Designing a minibinder against a Vibrionaceae head completion/stabilization protein

A phenylalanine sits midway along a strand at the tail of the target, the head completion/stabilization protein from Vibrionaceae, beside a helix rich in acidic side chains. All structures and binding effects here are computed estimates, untested by experiment.

Target sequence: MAEYVGNKNDIYDSELPASGKYPALKVSEFQSLFHFQSNETEAGILHHAKVSRVKVHSELKDTLEPFANLAELSQARFDDEESGETLYKQAVFALTAAQLISTQMSGDATKDAAERQEALTDKKEECEVQYRQAVDMLIHGEETYCFERV

Starting binder sequence: SNMREIVRKFRKSIGVPDSEEPTTMRIERFLPGKILTLYVTLYKNGDVEAKPLNPTREEALEMIRVFVYRQGELLSPEEKRQLADRIKAQL

Computed backbone of the complex, before any changes:
């Protein structure tokens, strides 16, 4: 979470409704967790969230198949009903943020554009790491990276 | 010129005492049926080395990105990118 949006008028009440075994996704929750400069539209957020959700659902299809819903998977892998939903939302929202950043990267032609492109690239990569980590945790039931000093 | 400071901050992020040199990190990624392993060595002068054991080039590039971004909490986003690129150049 990089920056906080301080303007309540820019917080949207829309959501993607629950789908199959997955909970609804609230745009307001995305906005609270993944702060953007104030030029992102509600329609843009919803579009990228829909596309990102399709990708995440595709990646989780086989993993979720033996469970009735995400809470059941969460209980089996993490011994609580909440962690699976938290990770699922992290995956969809982080990927959504990465896609929104890609859209911003295509629109600027000044010298400030080069510095802005580098900053946007860095932010996008952070989002992609968050997304990959969340999906991997859901699939494997544990952390998939280990870093050890030798 | 600033790689020396970036490496110093990164070593601080991972809790390495300033007296220790070199610093070698083993990076493992657990996949079904295999463990990908990559070593990254950091020197106080800003030099870095990367030694992949079994990942492909593309797998190693991703492992380096995840390593730097997750372990480099004291680094700015620009500093993380610079360090990651420098390590990737050693592949």
């Amino acid at each position: 979470m990089a920056e906080y949006v301080g303007n309540k008028n820019d917080i949207y009440d829309s959501e993607l409704p629950a789908s199959g075994k997955y909970p609804a996704l609230k745009v307001s929750e995305f906005q609270s967790l993944f702060h953007f400069q104030s030029n992102e539209t509600e329609a843009g957020i919803l579009h990228h969230a829909k596309v990102s959700r399709v990708k995440v659902h595709s990646e989780l299809k086989d993993t979720l198949e033996p469970f009735a819903n995400l809470a059941e998977l969460s209980q089996a892998r993490f011994d609580d009903e909440e962690s699976g939903e938290t990770l699922y939302k992290q995956a969809v929202f982080a990927l959504t943020a990465a896609q929104l950043i890609s859209t911003q990267m295509s629109g600027d032609a000044t010298k400030d554009a080069a510095e802005r492109q580098e900053a946007l690239t860095d932010k996008k990569e952070e989002c992609e790491v968050q997304y990959r980590q969340a999906v991997d945790m859901l699939i494997h039931g544990e952390e998939t990276y280990c870093f050890e000093r030798v | 010129s600033n790689m020396r400071e970036i490496v110093r901050k990164f070593r601080k992020s991972i809790g390495v005492p300033d007296s220790e040199e070199p610093t070698t990190m083993r990076i493992e990624r657990f996949l079904p049926g295999k463990i990908l392993t990559l070593y990254v060595t950091l020197y106080k002068n800003g030099d870095v080395e990367a030694k992949p054991l079994n990942p492909t080039r593309e797998e190693a590039l991703e492992m380096i990105r995840v390593f730097v971004y997750r372990q480099g909490e004291l680094l700015s986003p620009e500093e993380k990118r610079q360090l990651a690129d420098r390590i990737k150049a050693q592949l």

The binder has 91 residues, so every higher number below belongs to the target. Its first strand pairs with the target's backbone from Thr144 to Val150. Its second helix covers Tyr145 and that phenylalanine, Phe147, while its third faces Glu118 and Asp122. Each variant is built on and compared with the current lead, initially the starting design.

1. Problem: Is the Glu78→Gln variant predicted to be a poorer binder than the current lead? Solution: No, an equivalent one. In the third helix, Glu78 lies near the like-charged Glu118 and makes a backbone hydrogen bond with Asp122. Glutamine removes the charge but only grazes Asp122, so gain and loss may cancel. The lead stands.

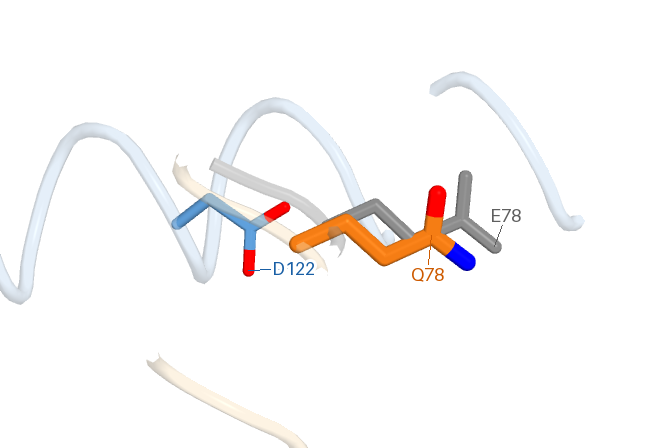
Glu78→Gln beside Asp122, with the old side chain gray, the new one orange and the target blue. The close-ups each come from a single predicted structure, whose polar contacts are dashed; the description keeps to bonds found in a majority of the models.

2. Problem: Does the model class Val66→Leu as affinity-enhancing, affinity-reducing or neutral? Solution: Neutral, and it is not kept. Val66, in the second helix, rests against Tyr145. The leucine variant cannot be placed reliably, so its contacts offer no explanation.

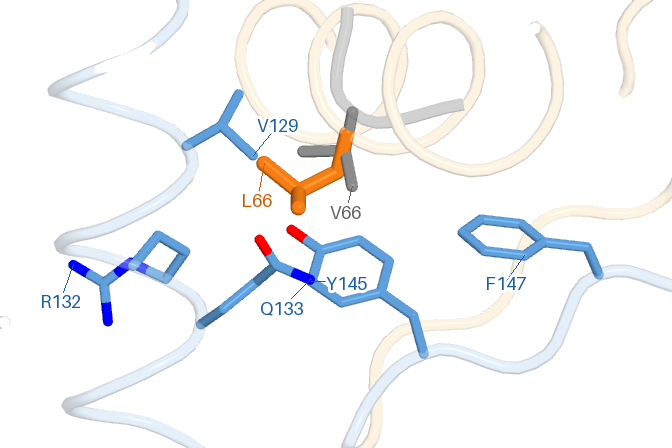
Val66→Leu near Val129, Gln133 and Tyr145.

3. Problem: What happens to predicted affinity when Val66→Gln is introduced? Solution: It rises, and this variant becomes the current lead. Glutamine rests against Tyr145 just as valine does. Its longer side chain adds a polar tip, but the contacts here do not account for the gain.

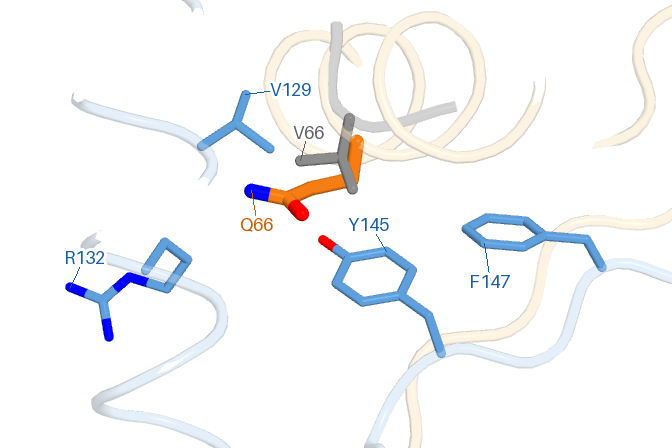
Val66→Gln near Val129, Arg132 and Tyr145.

4. Problem: Is the Arg70→Tyr variant a weaker or stronger partner in the model? Solution: Weaker, it appears, so it is dropped. Tyrosine preserves this second-helix position's packing on Gln133 and Phe147 but gives up the salt bridge to Glu143, a likely cause. Elsewhere, Gln66 gains a hydrogen bond to Gln133 and Arg81 loses its bridge to Glu118.

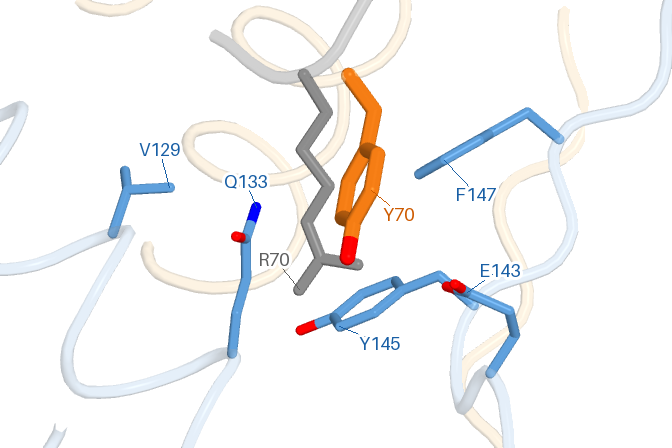
Arg70→Tyr near Gln133, Glu143 and Phe147.

5. Problem: Is Glu20→Gly expected to make a poorer binder? Solution: No, an equivalent one, and the lead is unchanged. This loop glutamate only brushes Arg149, and glycine makes no lasting contact. Gly15 also loses its backbone hydrogen bond to Arg149, apparently at little cost.

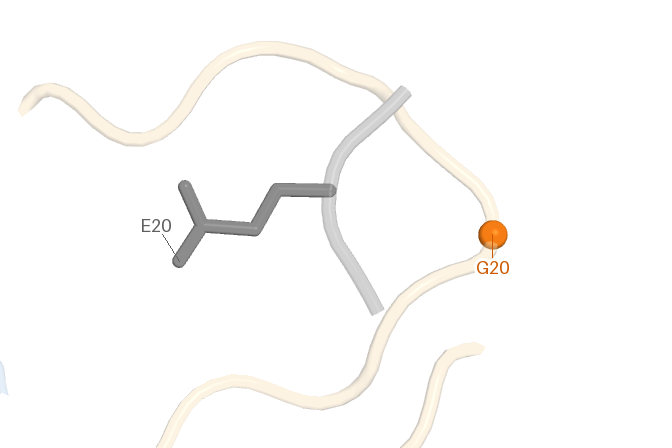
Glu20→Gly, with the old binder overlaid on the new pose and no target residue near enough to draw.

6. Problem: Is Glu28→Arg + Gln71→Glu predicted to be affinity-enhancing, affinity-reducing or neutral? Solution: Affinity-reducing, so neither is kept. On the pairing strand, Arg28 retains the backbone bond to Cys146 and replaces repulsion from Glu148 with a salt bridge. In the second helix, Glu71 still touches Phe147. A negative charge against that ring may outweigh the bridge, but the two effects cannot be separated.

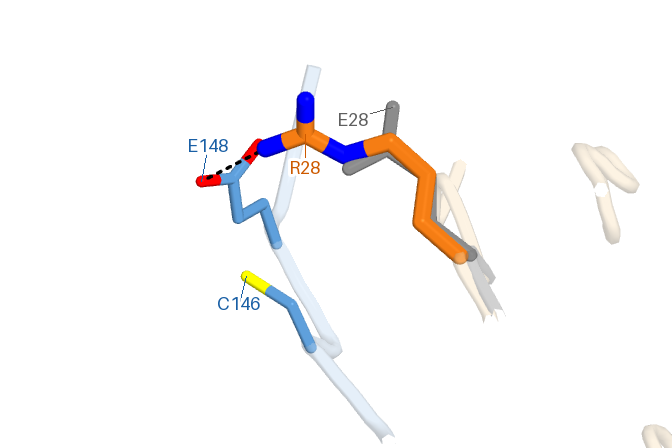
Glu28→Arg beside Cys146 and Glu148.

7. Problem: What happens to modelled affinity with Arg70→Trp + Arg81→His? Solution: It falls, and the lead stands. Tryptophan keeps the packing on Gln133 and Phe147 but cannot form a salt bridge with Glu143. In the third helix, the shorter histidine hardly reaches Asp122, losing the bridges to it and Glu118. Either loss could be responsible.

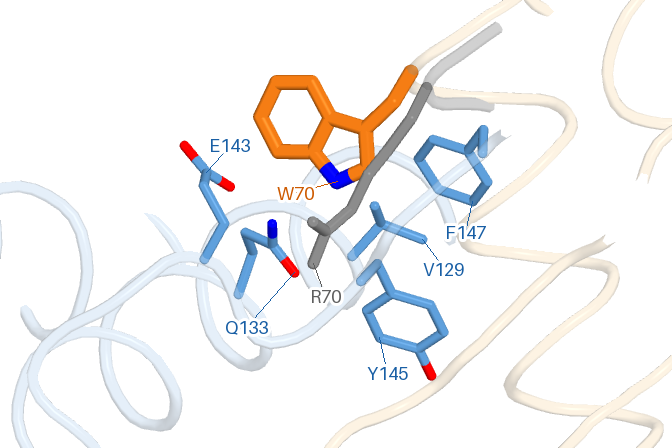
Arg70→Trp near Gln133, Glu143 and Phe147.

8. Problem: Is the Ile14→Tyr variant computed to be a weaker or stronger partner? Solution: Apparently neither, so it is set aside. Ile14, in the first helix, just skims Arg149. Tyrosine hydrogen-bonds to the backbone from Phe147 to Arg149 and packs against Phe147. However, Met25 loses its hold on that ring, so one contact may simply replace another.

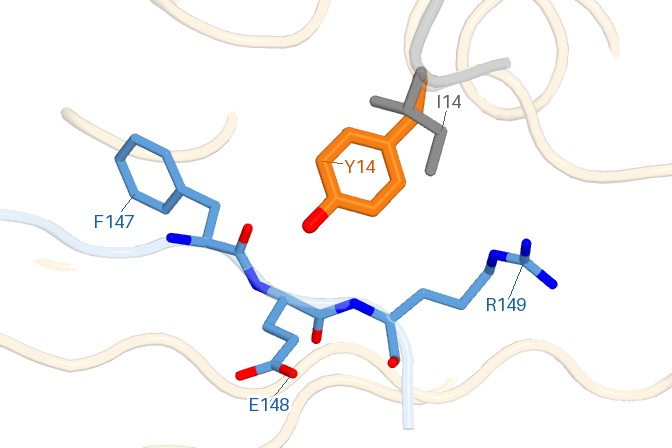
Ile14→Tyr beside Phe147, Glu148 and Arg149.

9. Problem: Is the Pro77→Glu variant a poorer binder in the prediction? Solution: Yes, and it is discarded. Pro77, in the third helix, lies against Asp122 and Glu126. Glutamate keeps only the Glu126 contact and brings like charges together, which probably explains the decline.

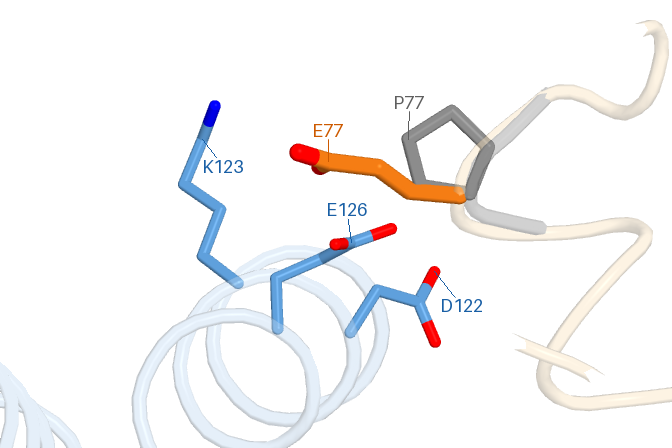
Pro77→Glu near Asp122, Lys123 and Glu126.

10. Problem: How does the model classify Glu28→Trp + Glu78→Arg: affinity-enhancing, affinity-reducing or neutral? Solution: Affinity-enhancing, and both enter the current lead. Trp28 keeps the backbone bond and lays its ring over Cys146 and Glu148, while Arg78 lies along Glu118 and Asp122. Each removes an acid facing an acid and adds packing, so neither can claim the gain alone.

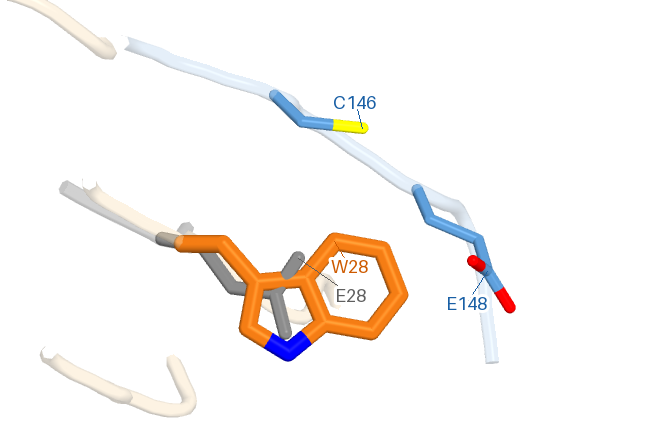
Glu28→Trp beside Cys146 and Glu148.

11. Problem: What happens to expected affinity when Pro77→Leu is introduced? Solution: It rises sharply, giving a new lead. Leucine touches Glu126 as proline does, so the direct contact explains little. Nearby, Arg78 gains a salt bridge to Glu115 and Arg81 packs against Asp122, suggesting that the third helix seats better. Farther off, Arg29 shifts its hydrogen bond from Tyr145 to Thr144.

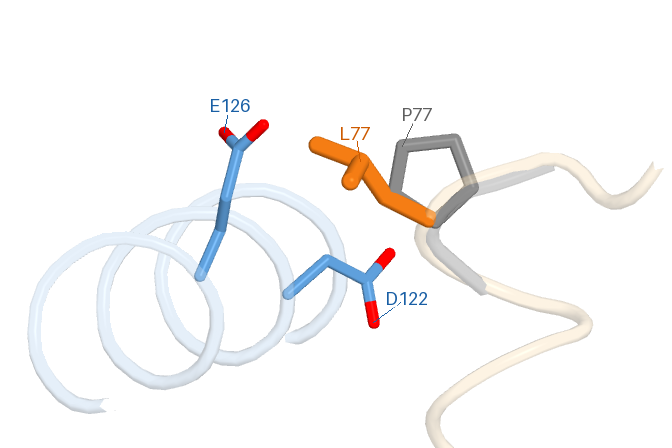
Pro77→Leu near Asp122 and Glu126.

12. Problem: Is Arg29→Gln predicted to give a weaker or stronger partner? Solution: Much weaker, it appears, so arginine stays. From the pairing strand, Arg29 forms a salt bridge to Asp136, hydrogen-bonds to Thr144 and rests on Tyr145. Glutamine touches both strand residues and bonds to Tyr145, but forfeits the bridge, plausibly the main cost. The Gln66 bond to Gln133, present in the lead, also disappears.

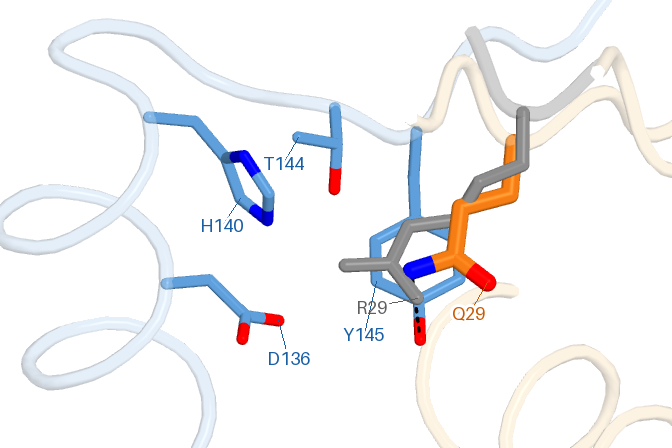
Arg29→Gln near Asp136, Thr144 and Tyr145.

13. Problem: Is the Tyr39→Lys + Phe67→Met variant modelled as a poorer binder? Solution: Yes, far poorer, and the lead stands. In the second strand, lysine abandons the contact Tyr39 makes with Val150. In the second helix, methionine still meets Phe147, but without a ring. Losing either aromatic side chain could loosen the nonpolar packing.

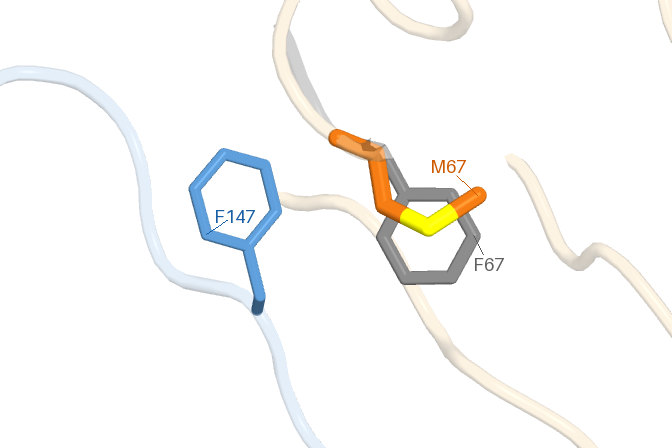
Phe67→Met beside Phe147.

14. Problem: Should we expect Leu31→Lys + Leu77→Phe to be affinity-enhancing, affinity-reducing or neutral? Solution: Strongly affinity-reducing in the model, so both are dropped. Leu31, on the pairing strand, scarcely meets His140, and lysine has no stable contact. Phe77 touches Asp122 as well as Glu126, and its bulk may shift the helix. Arg29 and Gln66 lose their bonds to Thr144 and Gln133, but which substitution is responsible is unclear.

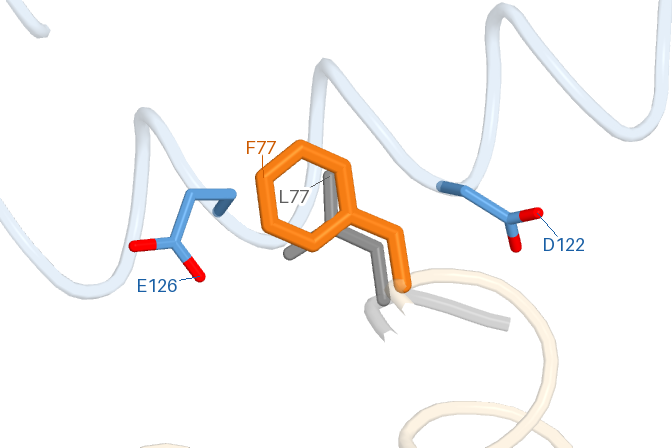
Leu77→Phe near Asp122 and Glu126.

15. Problem: What happens to computed affinity with Trp28→Arg + Gln66→Val? Solution: It falls steeply, and the lead is retained. Arg28 trades the ring's packing on Cys146 and Glu148 for a salt bridge to Glu148. Val66 stays against Tyr145 but cannot hydrogen-bond to Gln133. This pair alone cannot tell us which change matters.

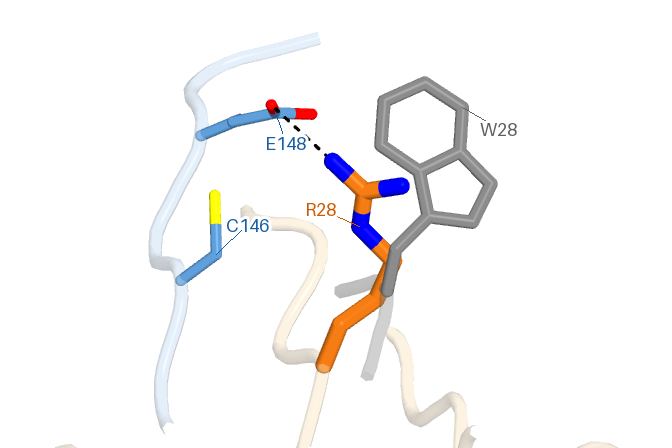
Trp28→Arg beside Cys146 and Glu148.

16. Problem: Is the Arg70→Lys variant a weaker or stronger predicted partner? Solution: Apparently neither, and arginine remains. Lysine reproduces the packing on Gln133, Tyr145 and Phe147, along with the bridge to Glu143. Set beside the tyrosine variant, this suggests that a long, positive side chain is what counts.

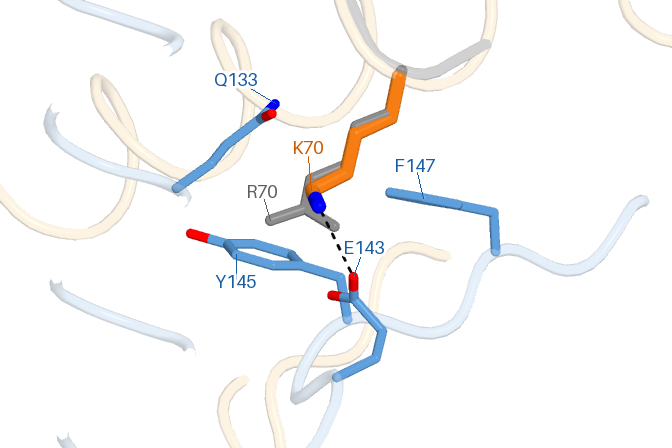
Arg70→Lys near Gln133, Glu143, Tyr145 and Phe147.

17. Problem: Is the Gln66→Val variant predicted to be a poorer binder? Solution: Yes, far poorer, so glutamine stays. Valine keeps the Tyr145 contact but loses the hydrogen bond to Gln133. Arg29 also lets go of Thr144 and sits near the like-charged Arg132, so glutamine may help organize its neighbors. This substitution alone could account for the fall in variant 15, leaving the effect of Arg28 unresolved.

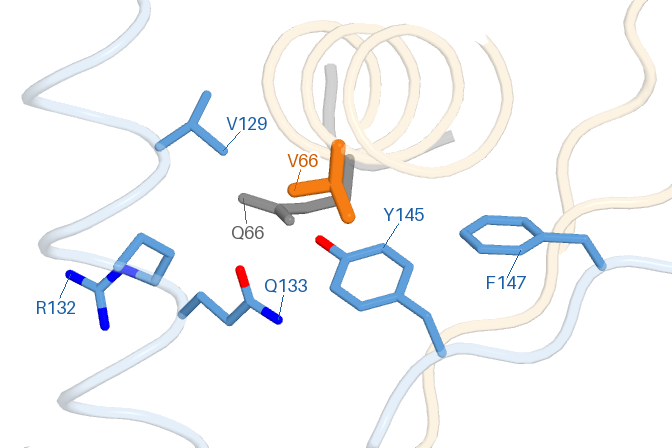
Gln66→Val near Arg132, Gln133 and Tyr145.

The best design is variant 11, carrying Glu28→Trp + Val66→Gln + Pro77→Leu + Glu78→Arg. Its interface is modelled with confidence, and its predicted binding is far better than that of the starting design.

Final binder sequence: SNMREIVRKFRKSIGVPDSEEPTTMRIWRFLPGKILTLYVTLYKNGDVEAKPLNPTREEALEMIRQFVYRQGELLSLREKRQLADRIKAQL

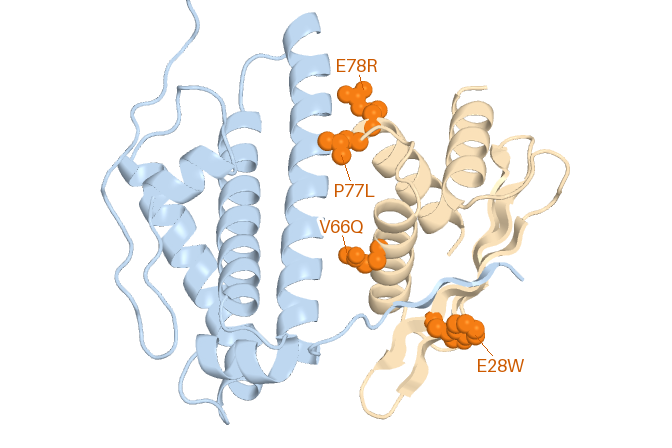
The final complex, with the target pale blue, the binder pale orange and the substituted side chains as orange spheres.

What does this target want? The predictions favor a binder that pairs with its last strand through positions 24, 26, 28 and 30, and covers Tyr145 and Phe147 with side chains such as Met25, Met63 and Phe67. They favor arginine at 29 for Asp136, arginine or lysine at 70 for Glu143, glutamine at 66 for Gln133, and leucine at 77 against Glu126. Support for Trp28, Tyr39, Phe67, and the arginines at 78 and 81 facing the acidic helix comes only from paired substitutions.

The predictions argue against an acid at 77, valine at 66, and trading the positive charge at 29 for glutamine or at 70 for a ring. Added contacts, such as those of Tyr14, bring no assured gain.